Target, the putative septation protein SpoVG: MEITKIEIRPMQNEGNLKAFCSVIFDNVFIVHSVKVIEGRNGLFVAMPSRKENNGEFRDIAHPIDNSFRLSLEEQVLHRYQEEIGHSHNGLSAHIITEDVKI

Starting antibody Fv, with heavy (HC) and light (LC) chains each numbered sequentially: VH: QVQLVQSGAEVKKPGASVKVSCKASGYTFTEFYIHWVRQAPGQRLEWMGWINADDGGTKYSQKFQGRVTITRDTSASTAYMELSSLRSEDTAVYYCAGTLYYESGRGALAYWGQGTLVTVSS VL: DIQMTQSPSTLSASVGDRVTITCRASQSIYFRLAWYQQKPGKAPKLLIYDAFRLDSGVPSRFSGSGSGTEFTLTISSLQPDDFATYYCQQGQSSPWTFGQGTKVEIK

The predicted pose of the binder on its target:
């Protein structure tokens, strides 16, 4: 199973939710509401979840294989960093500004 | 700096109740889930339940259902755990521990109070 | 309830030793495994969450691995500050449950 596209929607705020994401697998299956969250130890990826009647949160979609879970998180976070570096805060954003001398 | 500061040690007789407080500071109180975890001498940690500091919703371990009540006072940034019908086996250190609601799905307890010794003796 | 079983219950080690502690869950908890260090008279301290991620300020000699039902905490080179009791904990489903602990003692 391969991740074939990641769509990032950055949040325009100071909250801990940094982005909503959609992840497309093998060009045939999409999972919406994947989230980039800034936690106490840096950014992480939360899968879409629902609060059950018993008060517990349960992911409605998630990897079950370790290597795939790590790969998904790395790819989503990499795409998020590319997206925000393009917009304002990265070395890439700074470099782009310097290179565009019009 | 997130801090959880608990009330002092208590000595109780069997059949009594105890109420332990946990004051949170260093972050917005209503963004916490506050858990209660106890540890009898020489024993493992035992999860008792949690409260969502925002809406007051609770979840209790079935072992303590009917004897434990977890509440909060948002104006005081304080959570409370009350354990009733105390027995000698309830002698333990009672900890409050916290996680922020947006990290609650990770299932770990990042912040801990200093603990409150409750001694139940006849 | 998900039962958490640690092995060994006690181990004796010297400074500089590589220490390995295992934790087994009675059913899959995926990555929802935390490790705590506890010293006498003190509250537990979170070391590892999500099975392998170090909490902020935890020395890099600590590492975690595993998924599903079997997990390992490793201390690559034991230091004097590391003599303590270690607990695993699952956060997959209520009630959250802890292992019985592993006491690491000076040999």
């Amino acid at each position: 199973m391969e991740i074939t596209k990641i769509e990032i929607r950055p949040m325009q705020n100071e909250g801990n939710l940094k982005a909503f994401c959609s992840v497309i697998f093998d060009n045939v299956f999409i999972v919406h509401s994947v989230k980039v969250i800034e936690g106490r130890n840096g950014l992480f990826v939360a899968m879409p979840s629902r609060k059950e009647n018993n008060g517990e949160f349960r992911d409605i979609a998630h990897p079950i294989d370790n290597s795939f879970r790590l790969s998904l998180e790395e790819q989503v976070l990499h795409r998020y960093q590319e997206e925000i570096g393009h917009s304002h805060n990265g070395l890439s954003a700074h470099i782009i500004t310097e290179d565009v001398k019009i | 700096q997130v801090q959880l500061v608990q009330s002092g040690a208590e000595v109780k007789k069997p059949g009594a109740s105890v109420k332990v407080s946990c004051k949170a500071s260093g972050y917005t109180f209503t963004e916490f889930y506050i858990h209660w975890v106890r540890q009898a001498p020489g024993q493992r940690l035992e999860w008792m339940g949690w409260i969502n500091a925002d809406d007051g919703g609770t979840k209790y371990s079935q072992k303590f259902q009917g004897r434990v009540t977890i509440t909060r006072d948002t104006s005081a940034s304080t959570a409370y755990m009350e354990l009733s019908s105390l027995r000698s086996e309830d002698t333990a250190v009672y900890y409050c521990a916290g996680t922020l609601y947006y990290e609650s799905g990770r299932g770990a307890l990042a912040y801990w109070g200093q603990g409150t010794l409750v001694t139940v003796s006849s | 309830d998900i039962q958490m079983t640690q092995s060994p219950s006690t181990l004796s080690a010297s400074v500089g030793d590589r220490v390995t502690i295992t934790c087994r869950a009675s059913q899959s908890i995926y990555f929802r495994l935390a490790w705590y260090q506890q010293k006498p008279g003190k509250a537990p301290k979170l070391l590892i969450y999500d099975a392998f991620r170090l909490d902020s300020g935890v020395p890099s000699r600590f590492s975690g691995s595993g998924s599903g039902t079997e997990f390992t905490l490793t201390i690559s080179s034991l230091q004097p500050d590391d003599f303590a009791t270690y607990y695993c904990q699952q956060g997959q489903s209520s009630p959250w449950t802890f292992g019985q602990g592993t006491k690491v003692e000076i040999k």

None of these binders has been made or tested; all structures and binding effects are predictions.

## Step 1: HC 31 and 106

Changing HC glutamate 31 to aspartate (CDR-H1) and arginine 106 to threonine (CDR-H3) is predicted to impair binding. Glu31 has no stable contact, while Arg106 lies against target Phe44, which a short threonine may not reach. The variant cannot be placed reliably, so the starting design remains the current lead.

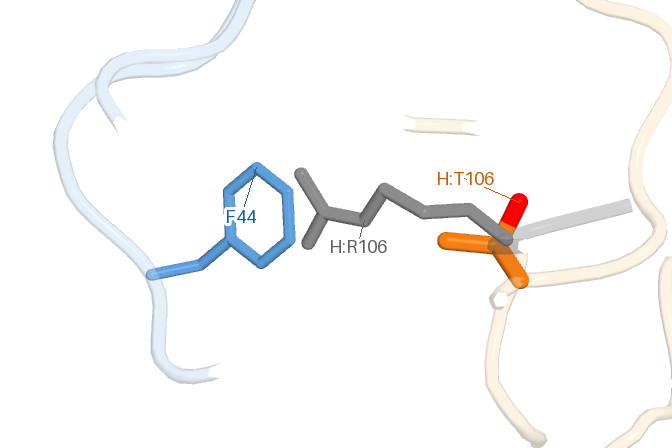
HC arginine 106 to threonine near target Phe44, with the old side chain gray, the new one orange and target residues blue. Throughout, dashed lines are the polar contacts of just the one model drawn; the discussion ignores those that don't recur across predictions.

## Step 2: HC 104

With HC serine 104 to isoleucine (CDR-H3), predicted binding is stronger. Serine makes no lasting contact, whereas isoleucine rests against target Phe57, and HC Trp50 now meets target Glu56. Covering an aromatic ring with a hydrophobic side chain plausibly explains the gain. This becomes the current lead.

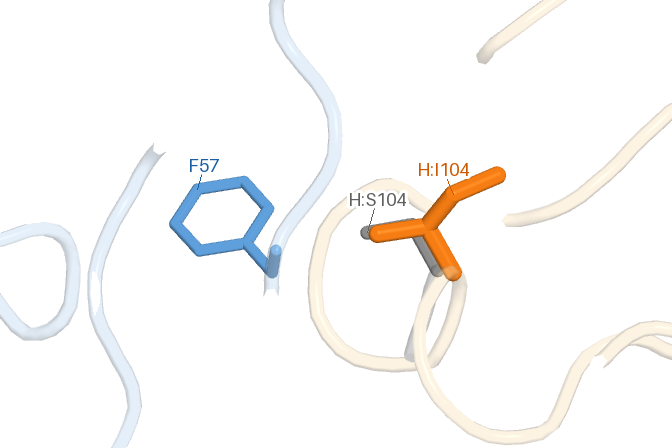
HC serine 104 to isoleucine, with target Phe57.

## Step 3: HC 59 and LC 50

HC lysine 59 to aspartate (CDR-H2) with LC aspartate 50 to tryptophan (CDR-L2) comes out far behind in the prediction. Lys59 grazes target Asn54 and Glu56, and Asp50 grazes target Arg69. The pair may bring like charges together at Glu56 while removing an acid near Arg69, but no dependable model confirms this. Neither is kept.

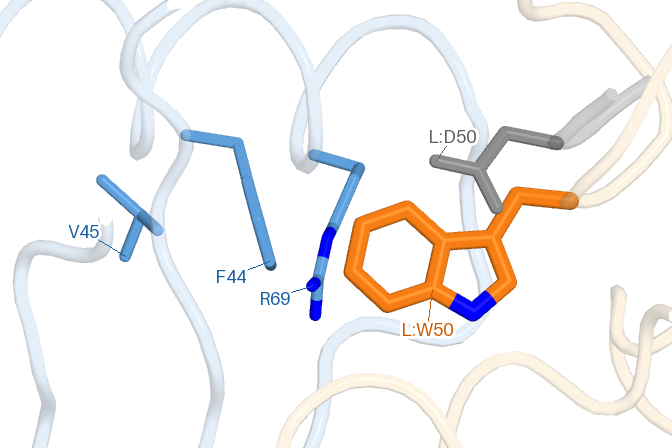
LC aspartate 50 to tryptophan, with target Phe44, Val45 and Arg69.

## Step 4: HC 102 and 111, LC 30

HC tyrosine 102 to leucine and tyrosine 111 to lysine (CDR-H3), plus LC tyrosine 30 to phenylalanine (CDR-L1), are expected to hurt greatly. Tyr102 covers target Asn16 and Ile37, Tyr111 contacts and hydrogen-bonds to target Arg40, and Tyr30 meets target His62 and Ile64. Lysine could repel Arg40, though the variant's position is unresolved. All are dropped.

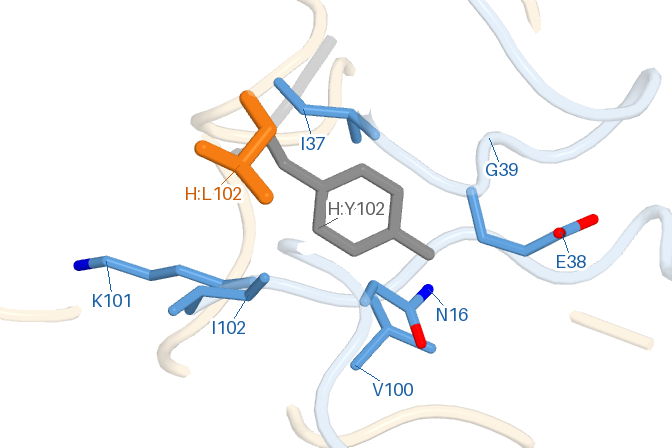
HC tyrosine 102 to leucine, with target residues including Asn16 and Ile37.

## Step 5: HC 102 and 110

Predicted binding is much weaker with HC tyrosine 102 to asparagine and alanine 110 to isoleucine, both in CDR-H3. Asparagine offers less surface to target Asn16 and Ile37, and isoleucine may crowd target Arg40, which alanine already touches. No trustworthy complex emerges, and the current lead stands.

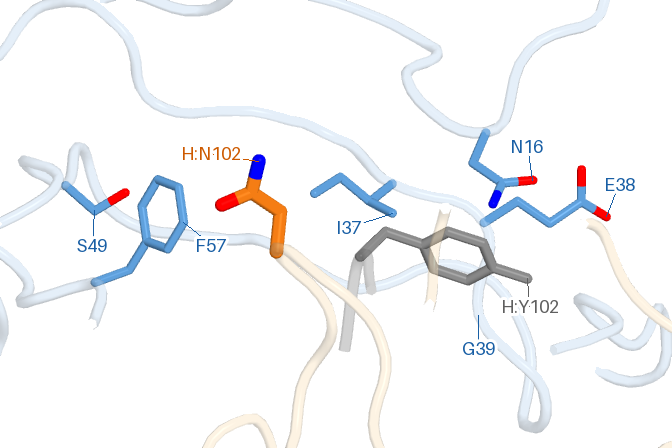
HC tyrosine 102 to asparagine, with target residues including Asn16 and Ile37.

## Step 6: LC 50, 52 and 55

In CDR-L2, LC aspartate 50 to serine, phenylalanine 52 to lysine and aspartate 55 to glycine are together predicted to be very harmful. Asp55 forms a salt bridge with target Arg40 and a hydrogen bond with Asn41; Phe52 leans on the target helix at Asn66 and Leu70. The loop becomes more positive near target Arg40 and Arg69, perhaps explaining why it finds no clear placement. The set is discarded.

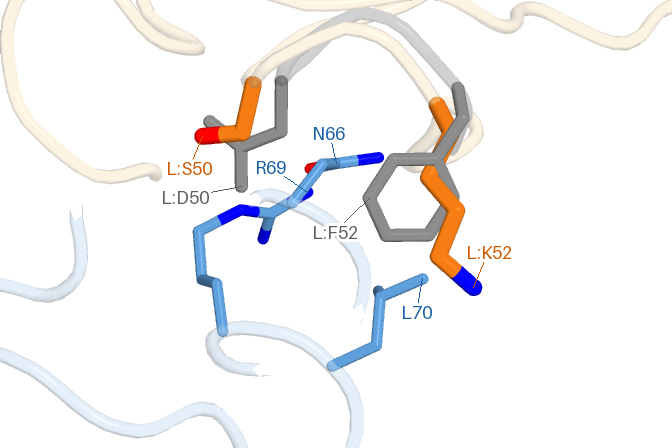
LC phenylalanine 52 to lysine and aspartate 50 to serine, with target Asn66, Arg69 and Leu70.

## Step 7: HC 106, LC 53 and 56

HC arginine 106 to lysine, with LC arginine 53 to aspartate and serine 56 to tyrosine (CDR-L2), is predicted to impair binding severely. Arg53 sits near the like charge of target Arg69 but pairs with target Glu73, which aspartate would repel. HC Arg106's contact with target Phe44 and LC Ser56's backbone bond to target Asn41 are also at stake. The binding mode is uncertain, and nothing carries forward.

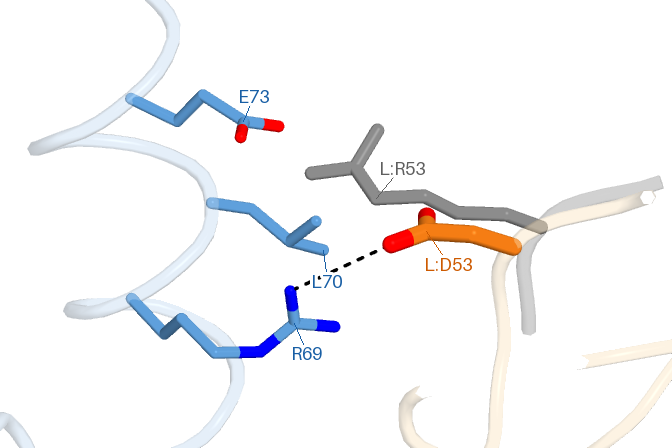
LC arginine 53 to aspartate, with target Arg69, Leu70 and Glu73.

## Step 8: LC 32 and 55

LC arginine 32 to asparagine (CDR-L1) with aspartate 55 to glutamine comes out far behind in the prediction. Neutral amides cannot maintain the salt bridges from Arg32 to target Asp59 and from Asp55 to target Arg40. With no reliable structure, their separate effects are unclear. Both are dropped.

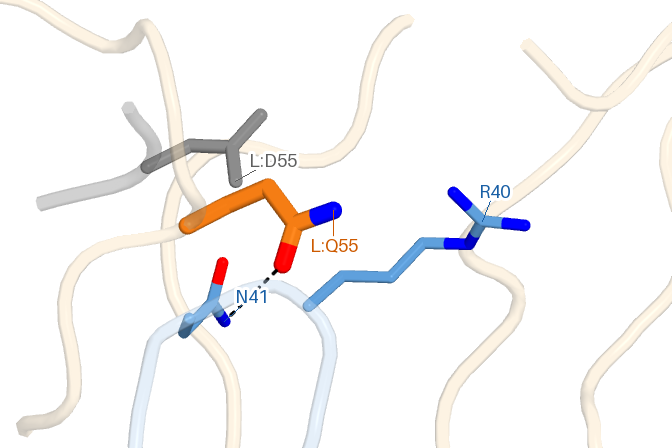
LC aspartate 55 to glutamine, with target Arg40 and Asn41.

## Step 9: HC 106

On its own, HC arginine 106 to tryptophan is expected to hurt. Tryptophan leaves target Phe44 for Glu56 and Phe57, hydrogen-bonding to the latter's backbone. HC Glu103 and Ile104 gain contacts with target Arg40, but Glu103 loses target Phe44, HC Ala110 loses Arg40, and HC Tyr101 loses target Lys101. Uncovering Phe44 may cost more than the new contacts return, so arginine stays.

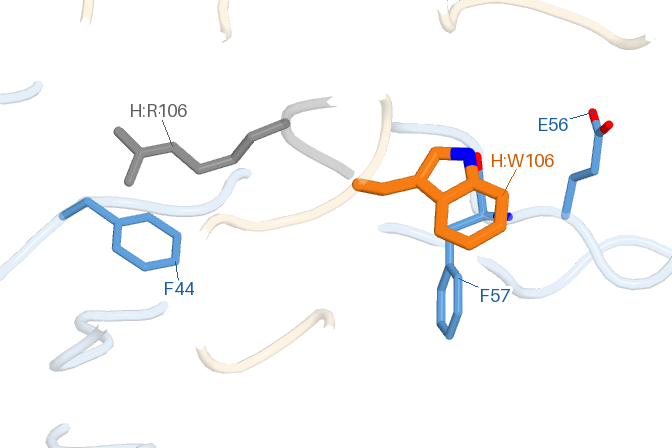
HC arginine 106 to tryptophan, with target Phe44, Glu56 and Phe57.

## Step 10: LC 94

LC serine 94 to glycine (CDR-L3) is predicted to be harmless, with no real gain. Serine hydrogen-bonds to target Glu56, and glycine does so through its backbone, suggesting the hydroxyl is dispensable. Losing the contact between HC Tyr101 and target Lys101 has little apparent effect. The current lead keeps serine.

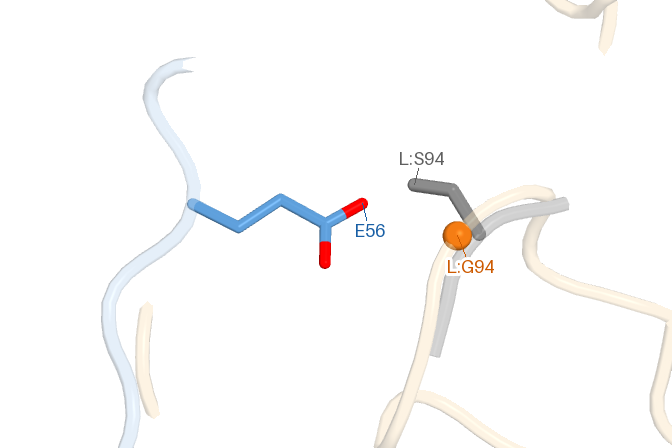
LC serine 94 to glycine, with target Glu56.

## Step 11: LC 49, 56 and 94

For LC tyrosine 49 to serine (framework), serine 56 to glycine and serine 94 to glutamate, predicted binding is far weaker. Tyr49 touches and hydrogen-bonds to target Asn41, which a short serine may miss, and Glu94 would face the like-charged target Glu56. Ser56 binds Asn41 through backbone atoms that glycine retains. The variant has no convincing fit and is set aside.

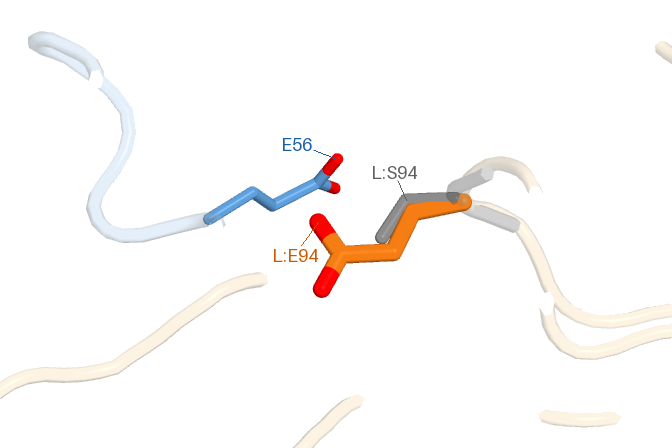
LC serine 94 to glutamate, laid onto the earlier design's pose, with target Glu56.

## Step 12: HC 106 and 110

HC arginine 106 to glycine with alanine 110 to glutamate is predicted to be very harmful. Glycine leaves no side chain for target Phe44. Glutamate could attract target Arg40, but may be too large for alanine's place. The complex is too uncertain to separate these effects, and neither substitution is kept.

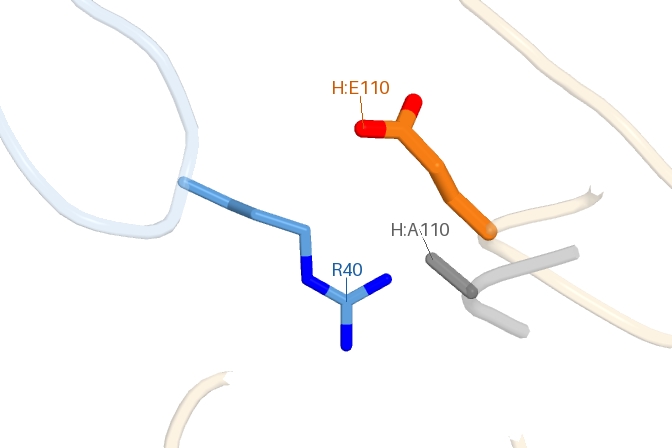
HC alanine 110 to glutamate, with target Arg40.

## Step 13: LC 32

LC arginine 32 to asparagine alone is expected to hurt greatly. The salt bridge to target Asp59 is no longer possible, and no clear binding mode remains. This substitution could therefore account for step 8 by itself. Asparagine gives up bulk as well as charge, so the bridge need not be the whole explanation. Arginine stays.

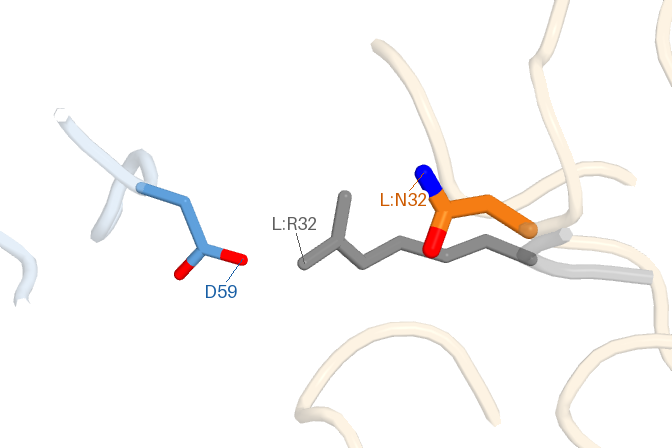
LC arginine 32 to asparagine, with target Asp59.

## Step 14: HC 27 and LC 93

HC tyrosine 27 to aspartate (CDR-H1) with LC serine 93 to aspartate (CDR-L3) is predicted to improve binding. Position 27 gives up only a marginal contact with target Asn16. Ser93 only brushes target Glu56, while Asp93 forms a salt bridge with target Arg58 despite Glu56's nearby negative charge. That bridge may help, though neither substitution is tried alone. Both enter the current lead.

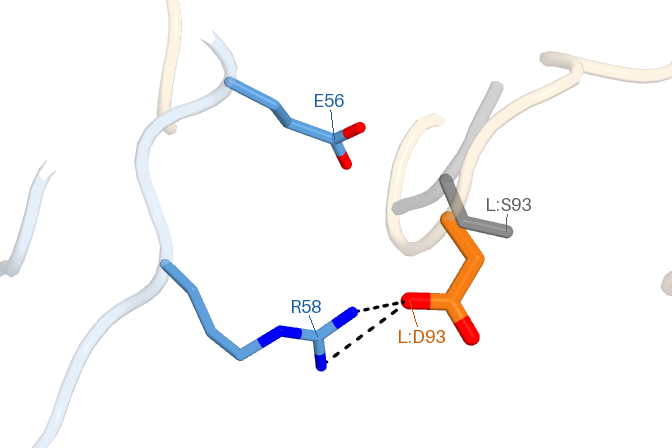
LC serine 93 to aspartate, with target Glu56 and Arg58.

## Step 15: HC 33 and 103

Predicted binding is much weaker after HC tyrosine 33 to tryptophan (CDR-H1) and glutamate 103 to glutamine (CDR-H3). Trp33 meets target Phe57 more fully, and HC Trp50 gains target Gly55. However, Gln103 only skims target Gly39, Arg40 and Phe44, losing glutamate's bond to the Arg40 backbone. HC Leu100 and Tyr111 also lose their packing with Arg40. Loosening around this target loop probably outweighs the gains, and the pair is dropped.

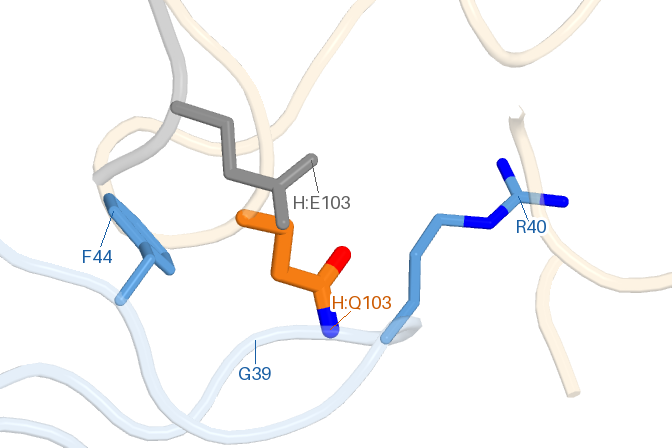
HC glutamate 103 to glutamine, with target Gly39, Arg40 and Phe44.

## Step 16: HC 102 and 106, LC 31

HC tyrosine 102 to phenylalanine and arginine 106 to tryptophan, with LC phenylalanine 31 to tyrosine (CDR-L1), come out far behind in the prediction. Phe102 keeps target Ile37 but loses Asn16, and Trp106 again trades target Phe44 for Glu56 and Phe57. Tyr31 keeps target Arg69, adding His62 and a hydrogen bond to Asp59. HC Tyr33 and Trp50 gain contacts too, but HC Leu100 and Glu103 loosen around target Arg40 and Phe44, a likely cost. The current lead is unchanged.

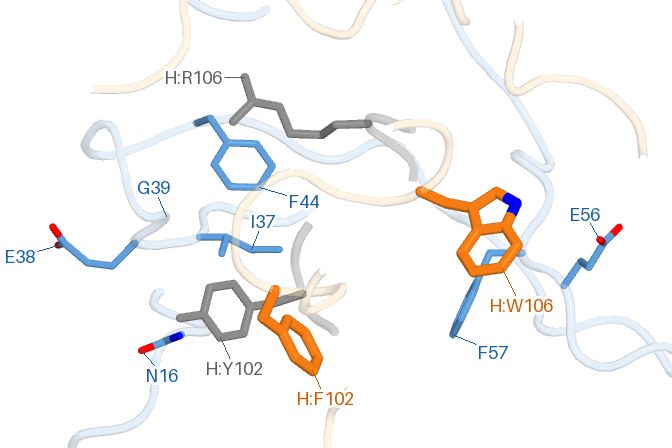
HC tyrosine 102 to phenylalanine and arginine 106 to tryptophan, with target residues including Asn16, Ile37, Phe44 and Phe57.

## Step 17: LC 32, 50 and 56

LC arginine 32 to phenylalanine, aspartate 50 to glutamate and serine 56 to glycine are together expected to help. Where Asp50 only grazes target Arg69, the longer Glu50 forms a salt bridge and a backbone hydrogen bond with it. Gly56 preserves the backbone bond to target Asn41, and LC Phe52 gains target Asn66. Phe32 only brushes target Asp59 and His62, so the old salt bridge is dispensable in this combination; perhaps the ring retains bulk that asparagine lacks. No substitution can be credited alone, and all carry forward.

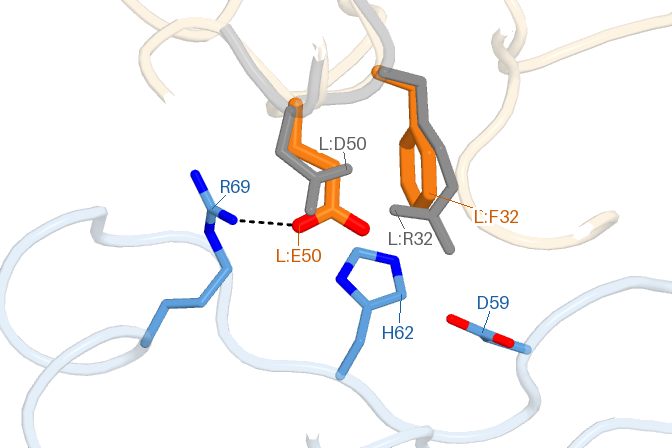
LC aspartate 50 to glutamate and arginine 32 to phenylalanine, with target Asp59, His62 and Arg69.

## What the predictions favor

The step 17 design is the best overall, with predicted binding far stronger than at the start and a moderately confident interface. It carries HC Asp27 and Ile104, and LC Phe32, Glu50, Gly56 and Asp93.

Final sequence: VH: QVQLVQSGAEVKKPGASVKVSCKASGDTFTEFYIHWVRQAPGQRLEWMGWINADDGGTKYSQKFQGRVTITRDTSASTAYMELSSLRSEDTAVYYCAGTLYYEIGRGALAYWGQGTLVTVSS VL: DIQMTQSPSTLSASVGDRVTITCRASQSIYFFLAWYQQKPGKAPKLLIYEAFRLDGGVPSRFSGSGSGTEFTLTISSLQPDDFATYYCQQGQDSPWTFGQGTKVEIK

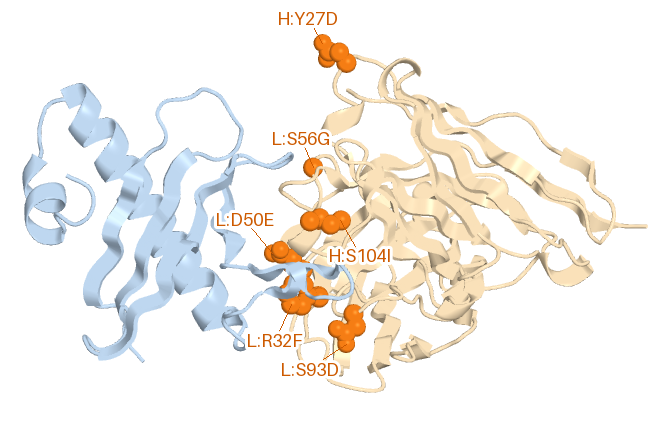
The final complex, with the target pale blue, the binder pale orange and side chains that differ from the start as orange spheres.

The predictions favor keeping target Arg40 enclosed by HC Leu100, Glu103, Ala110 and Tyr111, with an acid at LC 55. Target Asn41 takes hydrogen bonds from LC Tyr49, Asp55 and the backbone at 56, while target Phe44 is covered by HC Glu103 and Arg106.

Charged partners suit the other charged sites: LC Glu50 for target Arg69, LC Asp93 for target Arg58, and LC Arg53 for target Glu73. Aromatic rings suit HC 102, against target Asn16 and Ile37, and LC 30, 31 and 52, along target His62 to Leu70. Hydrophobic isoleucine is favored at HC 104, although its Phe57 contact is not evident in the final model.

Avoid asparagine at LC 32 and tryptophan at HC 106, each predicted to be harmful alone. Combined substitutions also argue, less directly, against replacing HC Tyr102, removing the acid at HC 103 or LC 55, or gaining contacts around target Phe57 at the expense of Arg40 and Phe44.